# Changing an antibody Fv against an RsaL-like protein

The target is an RsaL-like HTH domain-containing protein from Rhodocyclales.

Target sequence: MARKGRAKVCKAITDPQTYRQATGLNQSAFWAPLGVTQSGGSRYESTGRAIPTPVALLLVLRDQGIINDEILEEARRTVDASRG

Starting Fv, numbered sequentially along each chain: VH: QVQLVQSGAEVKKPGSSVKVSCKASGYNLDLSFINWVRQAPGQGLEWMGRVRLGNGNADYAEKFKKRVTITADKSTSTAYMELSSLRSEDTAVYYCARSTVVRGALDYWGQGTLVTVSS VL: EIVLTQSPDFQSVTPKEKVTITCSANSAILLVYWYQQKPDQSPKLWVHGTSKLASGVPSRFSGSGSGTDFTLTINSLEAEDAATYYCHHFFGRRSTFGGGTKVEIK

Backbone model:
């Protein structure tokens, strides 16, 4: 149950397929910067699977224009290097 | 493809206000930001702020926060920048430029609007 | 607040020579964008993500850098490359531009 507050609903979470189609990106291009495979993204879009909190946080930050795919791609290079 | 078309040049007196419009056309503008960038004669580019076309949420550069109001009309896909308390140093070309929730690059630019402030 | 300092402000370069433009941030940033602007024209996106050329940009251009120091390079200057080049940073709902570097043909 949501607490009374100022948080707004993020459509990238509640209806990710419609949101993605609005960006003009295919599933691979939309989900890959978030560390999600095409097939994983497809399952989130088909309402059969809840979006995990880490991915949902990134969706909120991207939707708010705090980060973007260029920034995520650069950060991903550090993630890959850190895992070896 | 995206196009940004701005309102025409304006001549203003010090102390007055100016409101420049930027009409966006193209697919799916709901996730677009319209950024306002000005350029005084012979000078560089200066970011003023931006607005999300889909919801009207705006972000401002600290320098302009007290004098600028940036708005959007979703029904017409038009962003507006209003600069108040004009001074001669506000004489500049004012550009609108698009970014999106996925790309921070300013990939499409309007033609620019010259605002001249003279007594 | 991020401040971008470009160097040099101006350079006049012989055709076919190499041009190097620098953009230094006052603290570490992840990436920059570059724009080309010719007189009486709107700026054009030239490089995004530090090193990715925008559509239609000739391969003689390259972008590189990390941390606080970024460069735009023209490896063999052509007449049509005479323009002013701006670096740009975006993060956290804020953008800033460098002061610009004007490149002329000597």
């Amino acid at each position: 149950m949501a607490r009374k507050g100022r948080a707004k609903v993020c459509k990238a979470i509640t209806d990710p397929q419609t949101y993605r189609q609005a960006t003009g990106l295919n599933q691979s291009a939309f989900w890959a910067p978030l560390g999600v495979t095409q097939s994983g993204g497809s399952r989130y879009e088909s309402t059969g699977r809840a979006i995990p909190t880490p991915v949902a946080l990134l969706l909120v930050l991207r939707d708010q224009g705090i980060i973007n795919d260029e920034i995520l791609e650069e950060a991903r290079r550090t993630v890959d290097a850190s895992r070896g | 493809q995206v196009q940004l078309v701005q309102s025409g040049a304006e001549v203003k007196k010090p102390g007055s206000s100016v409101k420049v419009s930027c009409k966006a056309s193209g697919y799916n503008l709901d996730l677009s930001f319209i950024n306002w960038v000005r350029q005084a004669p012979g000078q560089g580019l200066e970011w003023m702020g931006r607005v999300r076309l889909g919801n009207g949420n705006a972000d401002y550069a600290e320098k302009f926060k007290k004098r600028v109001t940036i708005t959007a009309d979703k029904s017409t896909s038009t962003a507006y920048m209003e600069l108040s308390s004009l001074r001669s140093e506000d004489t500049a070309v004012y550009y609108c430029a698009r970014s999106t929730v996925v790309r921070g690059a300013l990939d499409y630019w309007g033609q620019g609007t010259l605002v001249t402030v003279s007594s | 607040e991020i401040v971008l300092t470009q160097s040099p402000d101006f350079q006049s370069v012989t055709p076919k020579e190499k041009v190097t433009i620098t953009c230094s941030a006052n603290s570490a940033i992840l990436l920059v964008y570059w724009y080309q602007q010719k007189p009486d024209q709107s700026p054009k996106l030239w490089v995004h993500g530090t090193s990715k050329l925008a559509s239609g940009v000739p391969s003689r251009f390259s972008g590189s850098g990390s941390g606080t120091d970024f460069t735009l390079t023209i490896n063999s200057l052509e007449a049509e490359d005479a323009a002013t080049y701006y670096c740009h940073h975006f993060f956290g709902r804020r953008s800033t531009f460098g002061g610009g570097t004007k490149v002329e043909i000597k």

All structures and binding outcomes here are predictions, unsupported by affinity measurements.

## Trial 1: light p.Leu30Trp + p.Leu31Arg

These CDR-L1 changes make predicted binding far weaker than for the starting design, the initial reference. Trp30 extends packing from target Glu74 to Ile71 and Ala75. Arg31 trades target Ile71 for a salt bridge with Glu74 but approaches Arg77, where repulsion may offset the gain. Heavy Gly104 also loses its hydrogen bond to target Glu70.

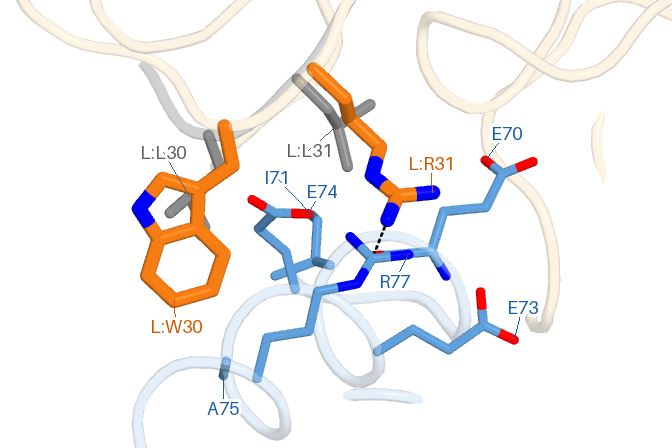
Light p.Leu30Trp + p.Leu31Arg (old side chains gray, new orange) beside target Glu70, Ile71, Glu74 and Arg77 (blue). These views use one predicted model apiece and draw its polar contacts as dashes; the text goes by what most predictions agree on, which may be fewer bonds.

## Trial 2: heavy p.Tyr27Gly + light p.Arg93Val

Shortening these side chains leaves predicted binding essentially unchanged. Heavy position 27, in CDR-H1, makes no lasting target contact either way. In CDR-L3, valine gives up arginine's hydrogen bond to target Gln64 and only grazes Ile66, suggesting that bond is dispensable.

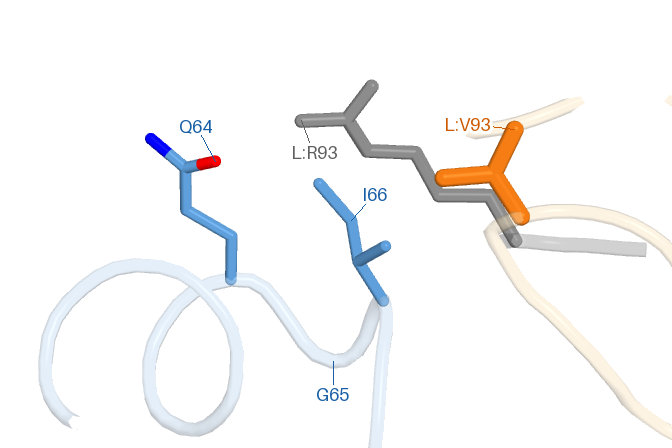
Light p.Arg93Val beside target Gln64 and Ile66.

## Trial 3: heavy p.Val101Asp + p.Val102Ser

This polar CDR-H3 pair underperforms in silico. Position 101 shifts from target Asp63 to Arg62. Ser102 keeps the backbone hydrogen bond to target Asp69 but sheds valine's packing against Leu25, Arg62 and Asp69. That loss may contribute, as may the broken salt bridge between heavy Arg52 and target Asp63.

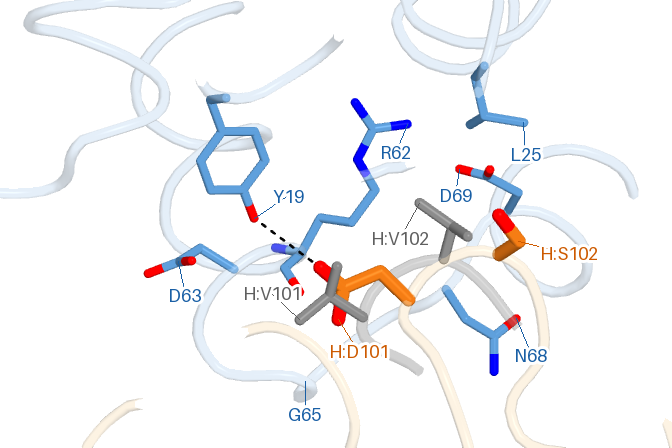
Heavy p.Val101Asp + p.Val102Ser with target Leu25, Arg62, Asp63 and Asp69.

## Trial 4: heavy p.Asn28Asp + light p.Leu31Thr

The calculation rates these CDR-H1 and CDR-L1 changes about level with the reference. Heavy Asp28 lacks asparagine's hydrogen bond to the target Ala22 backbone, while light Thr31 releases target Ile71 but still rests against Glu70. Neither lost contact appears essential.

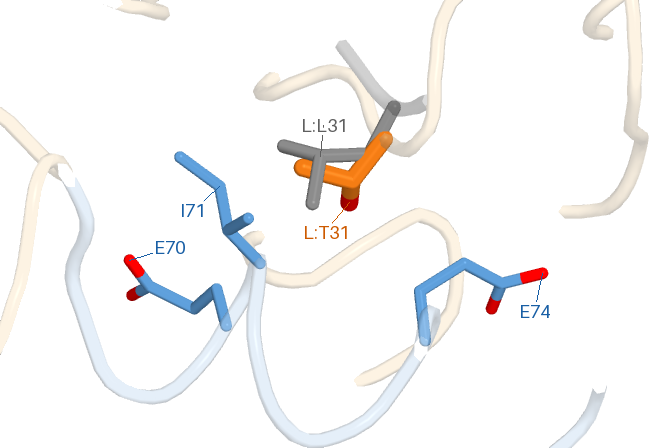
Light p.Leu31Thr beside target Glu70 and Ile71.

## Trial 5: heavy p.Val102Ile + p.Gly104Leu

Predicted binding is weaker with these larger CDR-H3 residues. Ile102 reaches target Thr23, and Leu104 exchanges glycine's backbone hydrogen bond to target Glu70 for packing against Gly65 and Asn68. Light Phe90 and Phe91 both leave target Ile71, so the bulk may displace neighboring loops.

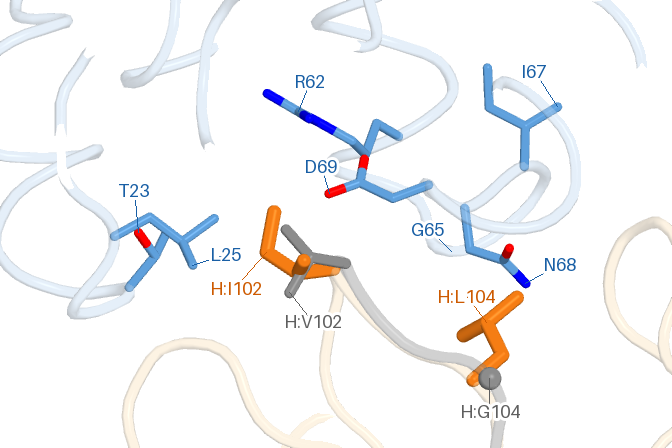
Heavy p.Val102Ile + p.Gly104Leu with target Thr23, Gly65 and Asn68.

## Trial 6: heavy p.Arg103Pro + light p.Leu31Tyr

The calculation strongly disfavors this pair. Previously, heavy Arg103 in CDR-H3 skims target Asn68 and Glu70, and light Leu31 lies against target Glu70 and Ile71. The variant cannot be placed reliably on the target, so contacts offer no explanation.

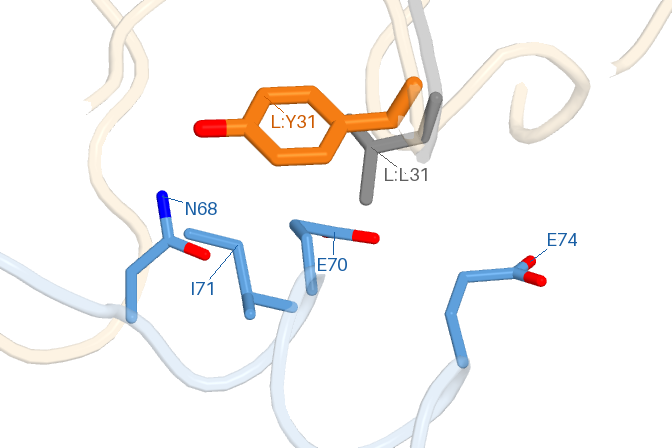
Light p.Leu31Tyr with target Asn68, Glu70 and Ile71.

## Trial 7: heavy p.Asn28Leu + light p.Phe91Leu

These leucines make no appreciable difference in silico. Heavy Leu28 forfeits the hydrogen bond to target Ala22 but lies against Ala22 and Thr23. In CDR-L3, Leu91 preserves phenylalanine's contact with target Ile71, although light Phe90 loses its own.

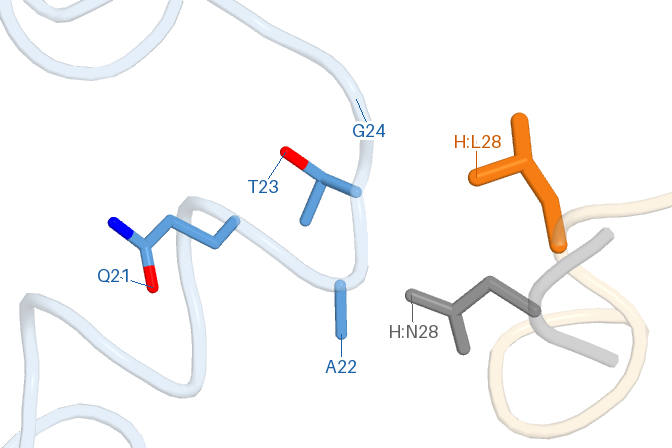
Heavy p.Asn28Leu beside target Ala22 and Thr23.

## Trial 8: heavy p.Ala105Lys + light p.Arg93His

This combination underperforms the reference in silico. Heavy position 105 only brushes target Glu70, whether alanine or lysine. Light His93 retains target Ile66 without bonding to Gln64. Trial 2 tolerates losing that bond, so the contacts leave the decline unexplained.

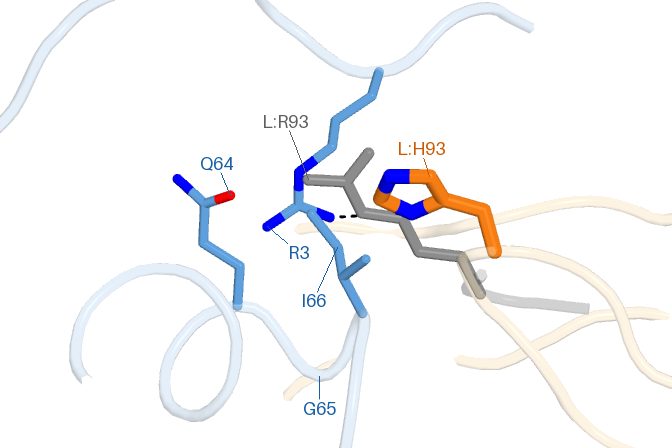
Light p.Arg93His beside target Gln64 and Ile66.

## Trial 9: heavy p.Val102Thr + light p.Phe90Leu

Predicted binding is stronger, and both changes enter the reference. Heavy Thr102 keeps valine's contacts with target Arg62 and Asp69, though here not Leu25. Its similar branched shape, now with a hydroxyl, may suit these charged neighbors. Light Leu90 scarcely reaches target Ile71, which phenylalanine contacted. Neither change can be credited alone.

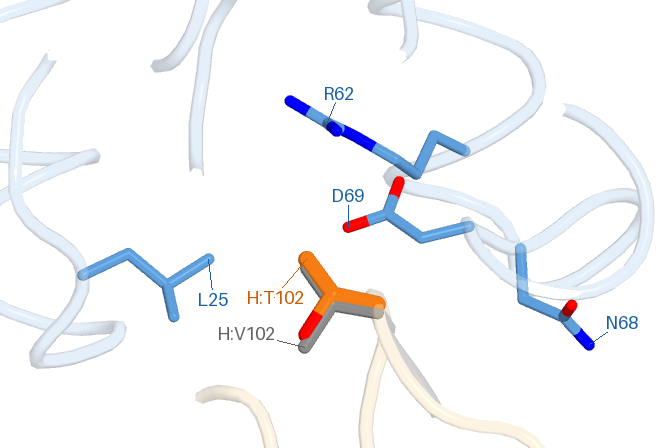
Heavy p.Val102Thr among target Leu25, Arg62 and Asp69.

## Trial 10: light p.Leu31Lys + p.Tyr33Arg

These basic CDR-L1 residues are heavily disfavored by the calculation. Lys31 and Arg33 form salt bridges with target Glu74 and Glu70, respectively, but the former residues' packing around Glu70 disappears, along with heavy Gly104's hydrogen bond. Lys31 also nears target Arg77. Charge pairing seems a poor substitute for close fit here.

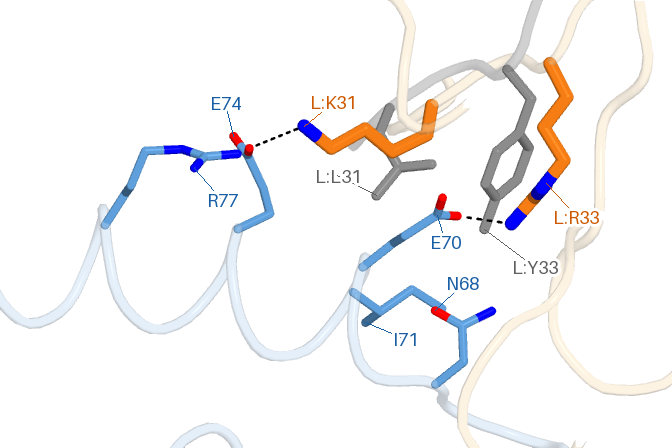
Light p.Leu31Lys + p.Tyr33Arg with target Glu70, Glu74 and Arg77.

## Trial 11: heavy p.Arg103Asn + light p.Leu31Ala

With these smaller residues, predicted binding is weaker. In the current reference, heavy Arg103 forms a salt bridge with target Glu70, which neutral asparagine cannot reproduce. Light Ala31 loses leucine's hold on target Glu70 and Ile71. Either loss could matter.

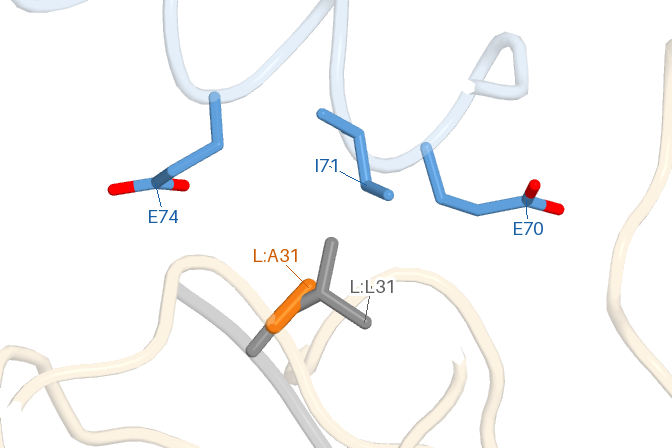
Light p.Leu31Ala beside target Glu70 and Ile71.

## Trial 12: heavy p.Tyr27His + p.Asp30Glu

This CDR-H1 pair outperforms the reference in silico and is carried forward. Position 27 still has no stable target contact, while the longer Glu30 just reaches target Lys11. Heavy Asn28 shifts its packing from target Ala22 to Thr23. Charge attraction may help, but such small differences explain little.

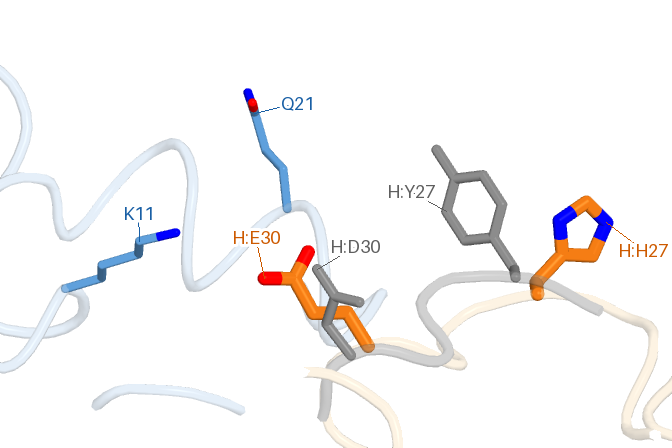
Heavy p.Tyr27His + p.Asp30Glu with target Lys11 and Gln21.

## Trial 13: heavy p.Leu31Pro + light p.Leu31Tyr

Replacing both leucines is disfavored by the calculation. Heavy Pro31 still meets target Tyr19, Ala22 and Thr23, while light Tyr31 swaps target Ile71 for a hydrogen bond to Asn68. Heavy Phe33 loses its packing and heavy Arg50 its hydrogen bond at target Gly65, perhaps reflecting shifted loops.

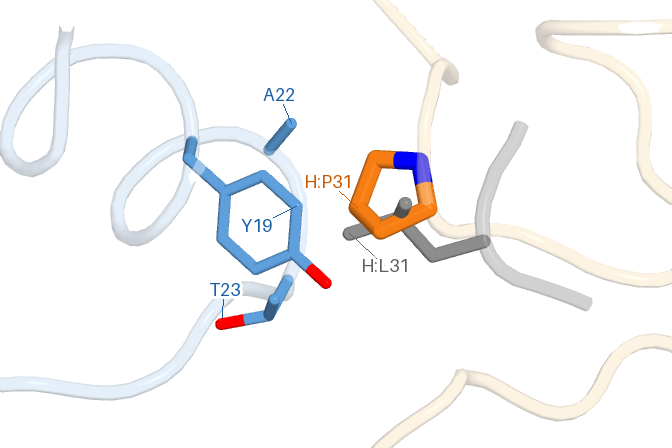
Heavy p.Leu31Pro beside target Tyr19, Ala22 and Thr23.

## Trial 14: heavy p.Arg52Lys + light p.Arg93Tyr

The calculation favors this pair, which joins the reference. In CDR-H2, Lys52 preserves arginine's salt bridge and hydrogen bond with target Asp63. Light Tyr93 keeps target Ile66 without bonding to Gln64. Light Gly92 gains a backbone hydrogen bond with target Ile66, and light Phe91 regains target Ile71, suggesting a better-seated CDR-L3.

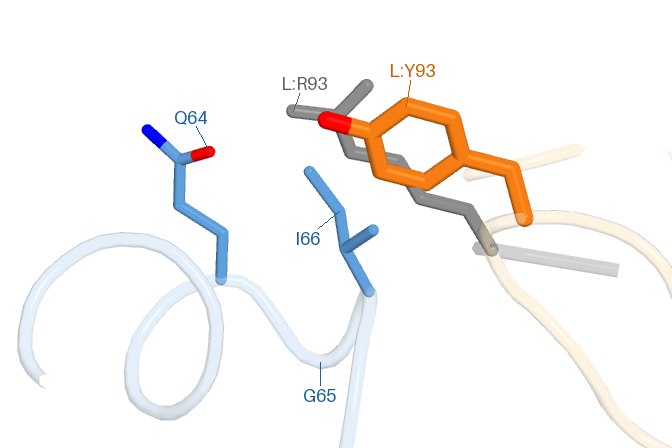
Light p.Arg93Tyr beside target Gln64 and Ile66.

## Trial 15: heavy p.Phe33Leu + light p.Gly92Tyr

Predicted binding is much weaker after these changes. In CDR-H1, Leu33 loses the ring's packing against target Gln64 and Gly65. Light Tyr92 touches target Ile66 but lacks glycine's backbone hydrogen bond. Both changes plausibly loosen the grip on the same target loop.

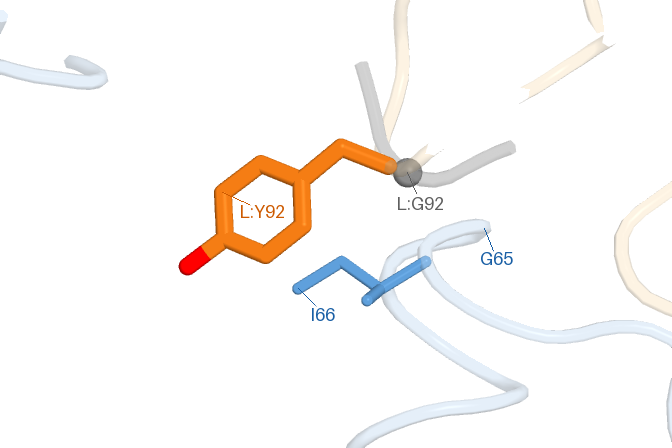
Light p.Gly92Tyr beside target Gly65 and Ile66.

## Trial 16: light p.Tyr93Arg + p.Arg94Thr

This CDR-L3 variant roughly matches the reference in silico and is not adopted. Arg93 recovers its bond to target Gln64, while the light Phe91 and Gly92 contacts gained in trial 14 lapse. Position 94 has no persistent contact either way. The gains and losses may balance.

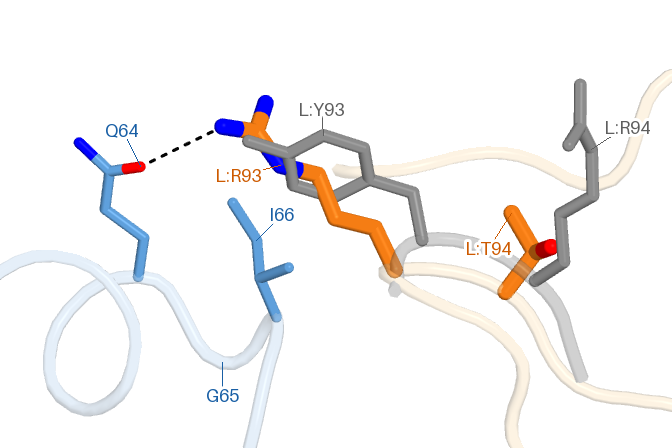
Light p.Tyr93Arg + p.Arg94Thr with target Gln64 and Ile66.

## Trial 17: heavy p.Leu31Phe + p.Phe33Tyr

Enlarging these CDR-H1 residues makes the design underperform severely in silico. Phe31 adds target Thr23, and Tyr33 hydrogen-bonds to the target Gln64 backbone. However, heavy Glu30 loses the salt bridge it now makes with target Lys11, and heavy Val101 leaves target Asp63. Crowding is a possible cause.

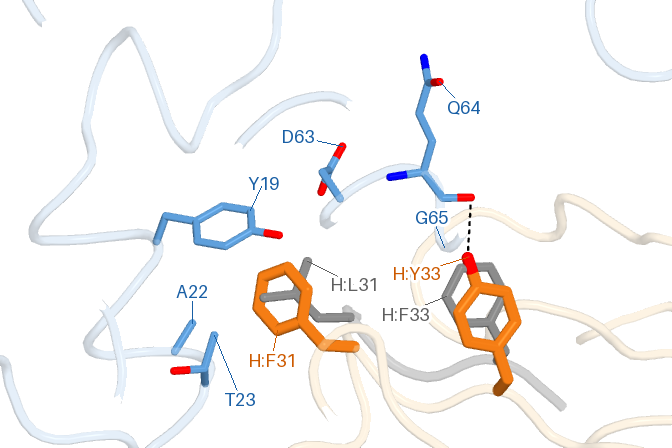
Heavy p.Leu31Phe + p.Phe33Tyr with target Tyr19, Thr23, Gln64 and Gly65.

## Trial 18: heavy p.Arg50Tyr + p.Thr102Lys

These changes yield far weaker predicted binding. In CDR-H2, position 50 moves its hydrogen bond from target Gly65 to Gln64. Lys102 retains backbone bonding but loses threonine's packing against target Leu25, Arg62 and Asp69. Heavy Gly104 and light Tyr33 both lose their bonds to target Glu70, suggesting wider disruption.

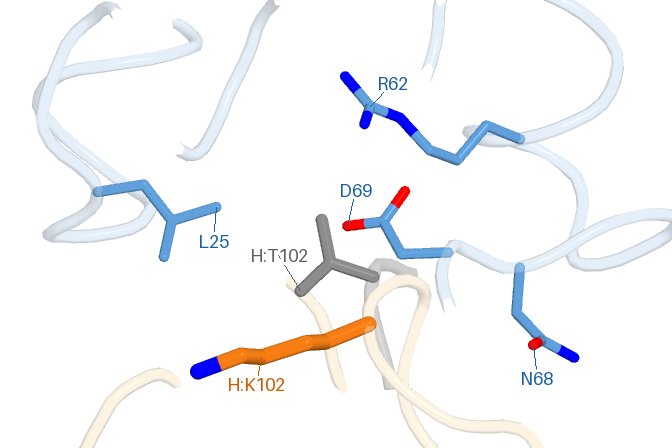
Heavy p.Thr102Lys among target Leu25, Arg62 and Asp69.

## The resulting design

The best design comes from trial 14 and carries heavy p.Tyr27His + p.Asp30Glu + p.Arg52Lys + p.Val102Thr with light p.Phe90Leu + p.Arg93Tyr. It far outperforms the start in silico, with a confidently modelled interface.

Final sequence: VH: QVQLVQSGAEVKKPGSSVKVSCKASGHNLELSFINWVRQAPGQGLEWMGRVKLGNGNADYAEKFKKRVTITADKSTSTAYMELSSLRSEDTAVYYCARSTVTRGALDYWGQGTLVTVSS VL: EIVLTQSPDFQSVTPKEKVTITCSANSAILLVYWYQQKPDQSPKLWVHGTSKLASGVPSRFSGSGSGTDFTLTINSLEAEDAATYYCHHLFGYRSTFGGGTKVEIK

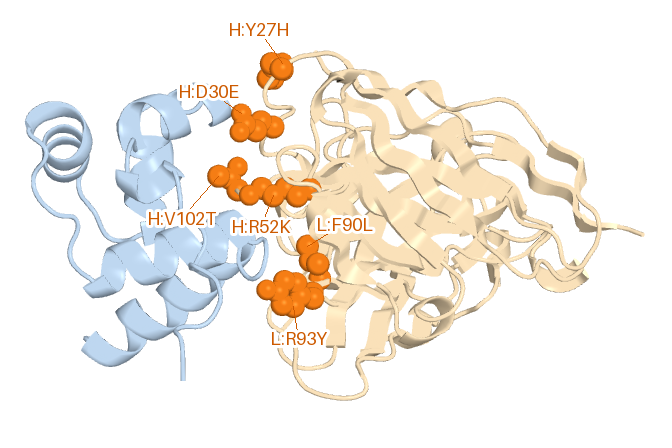
The final complex, with the target pale blue, the binder pale orange and changed side chains as orange spheres.

## What this target wants

The predictions favor a close fit along target residues 62–71, although paired changes leave individual preferences tentative. Target Asp63 takes a basic residue at heavy 52, target Gly65 takes heavy Phe33 and Arg50, and target Ile66 takes light Gly92 with tyrosine or arginine beside it. Near target Arg62 and Asp69, heavy 102 is best small and branched.

Target Glu70 is preferably surrounded by heavy Arg103 and Gly104, light Tyr33 and a moderately sized, uncharged residue at light 31. Farther out, the favored design sets heavy Leu31 against target Tyr19 and Ala22, and heavy Glu30 opposite target Lys11.

The calculations discourage positive charges at light 31 and 33, extra bulk at heavy 31, 33 and 102, and large replacements for heavy Gly104 or light Gly92. Added salt bridges do not appear to compensate for lost packing and backbone hydrogen bonds.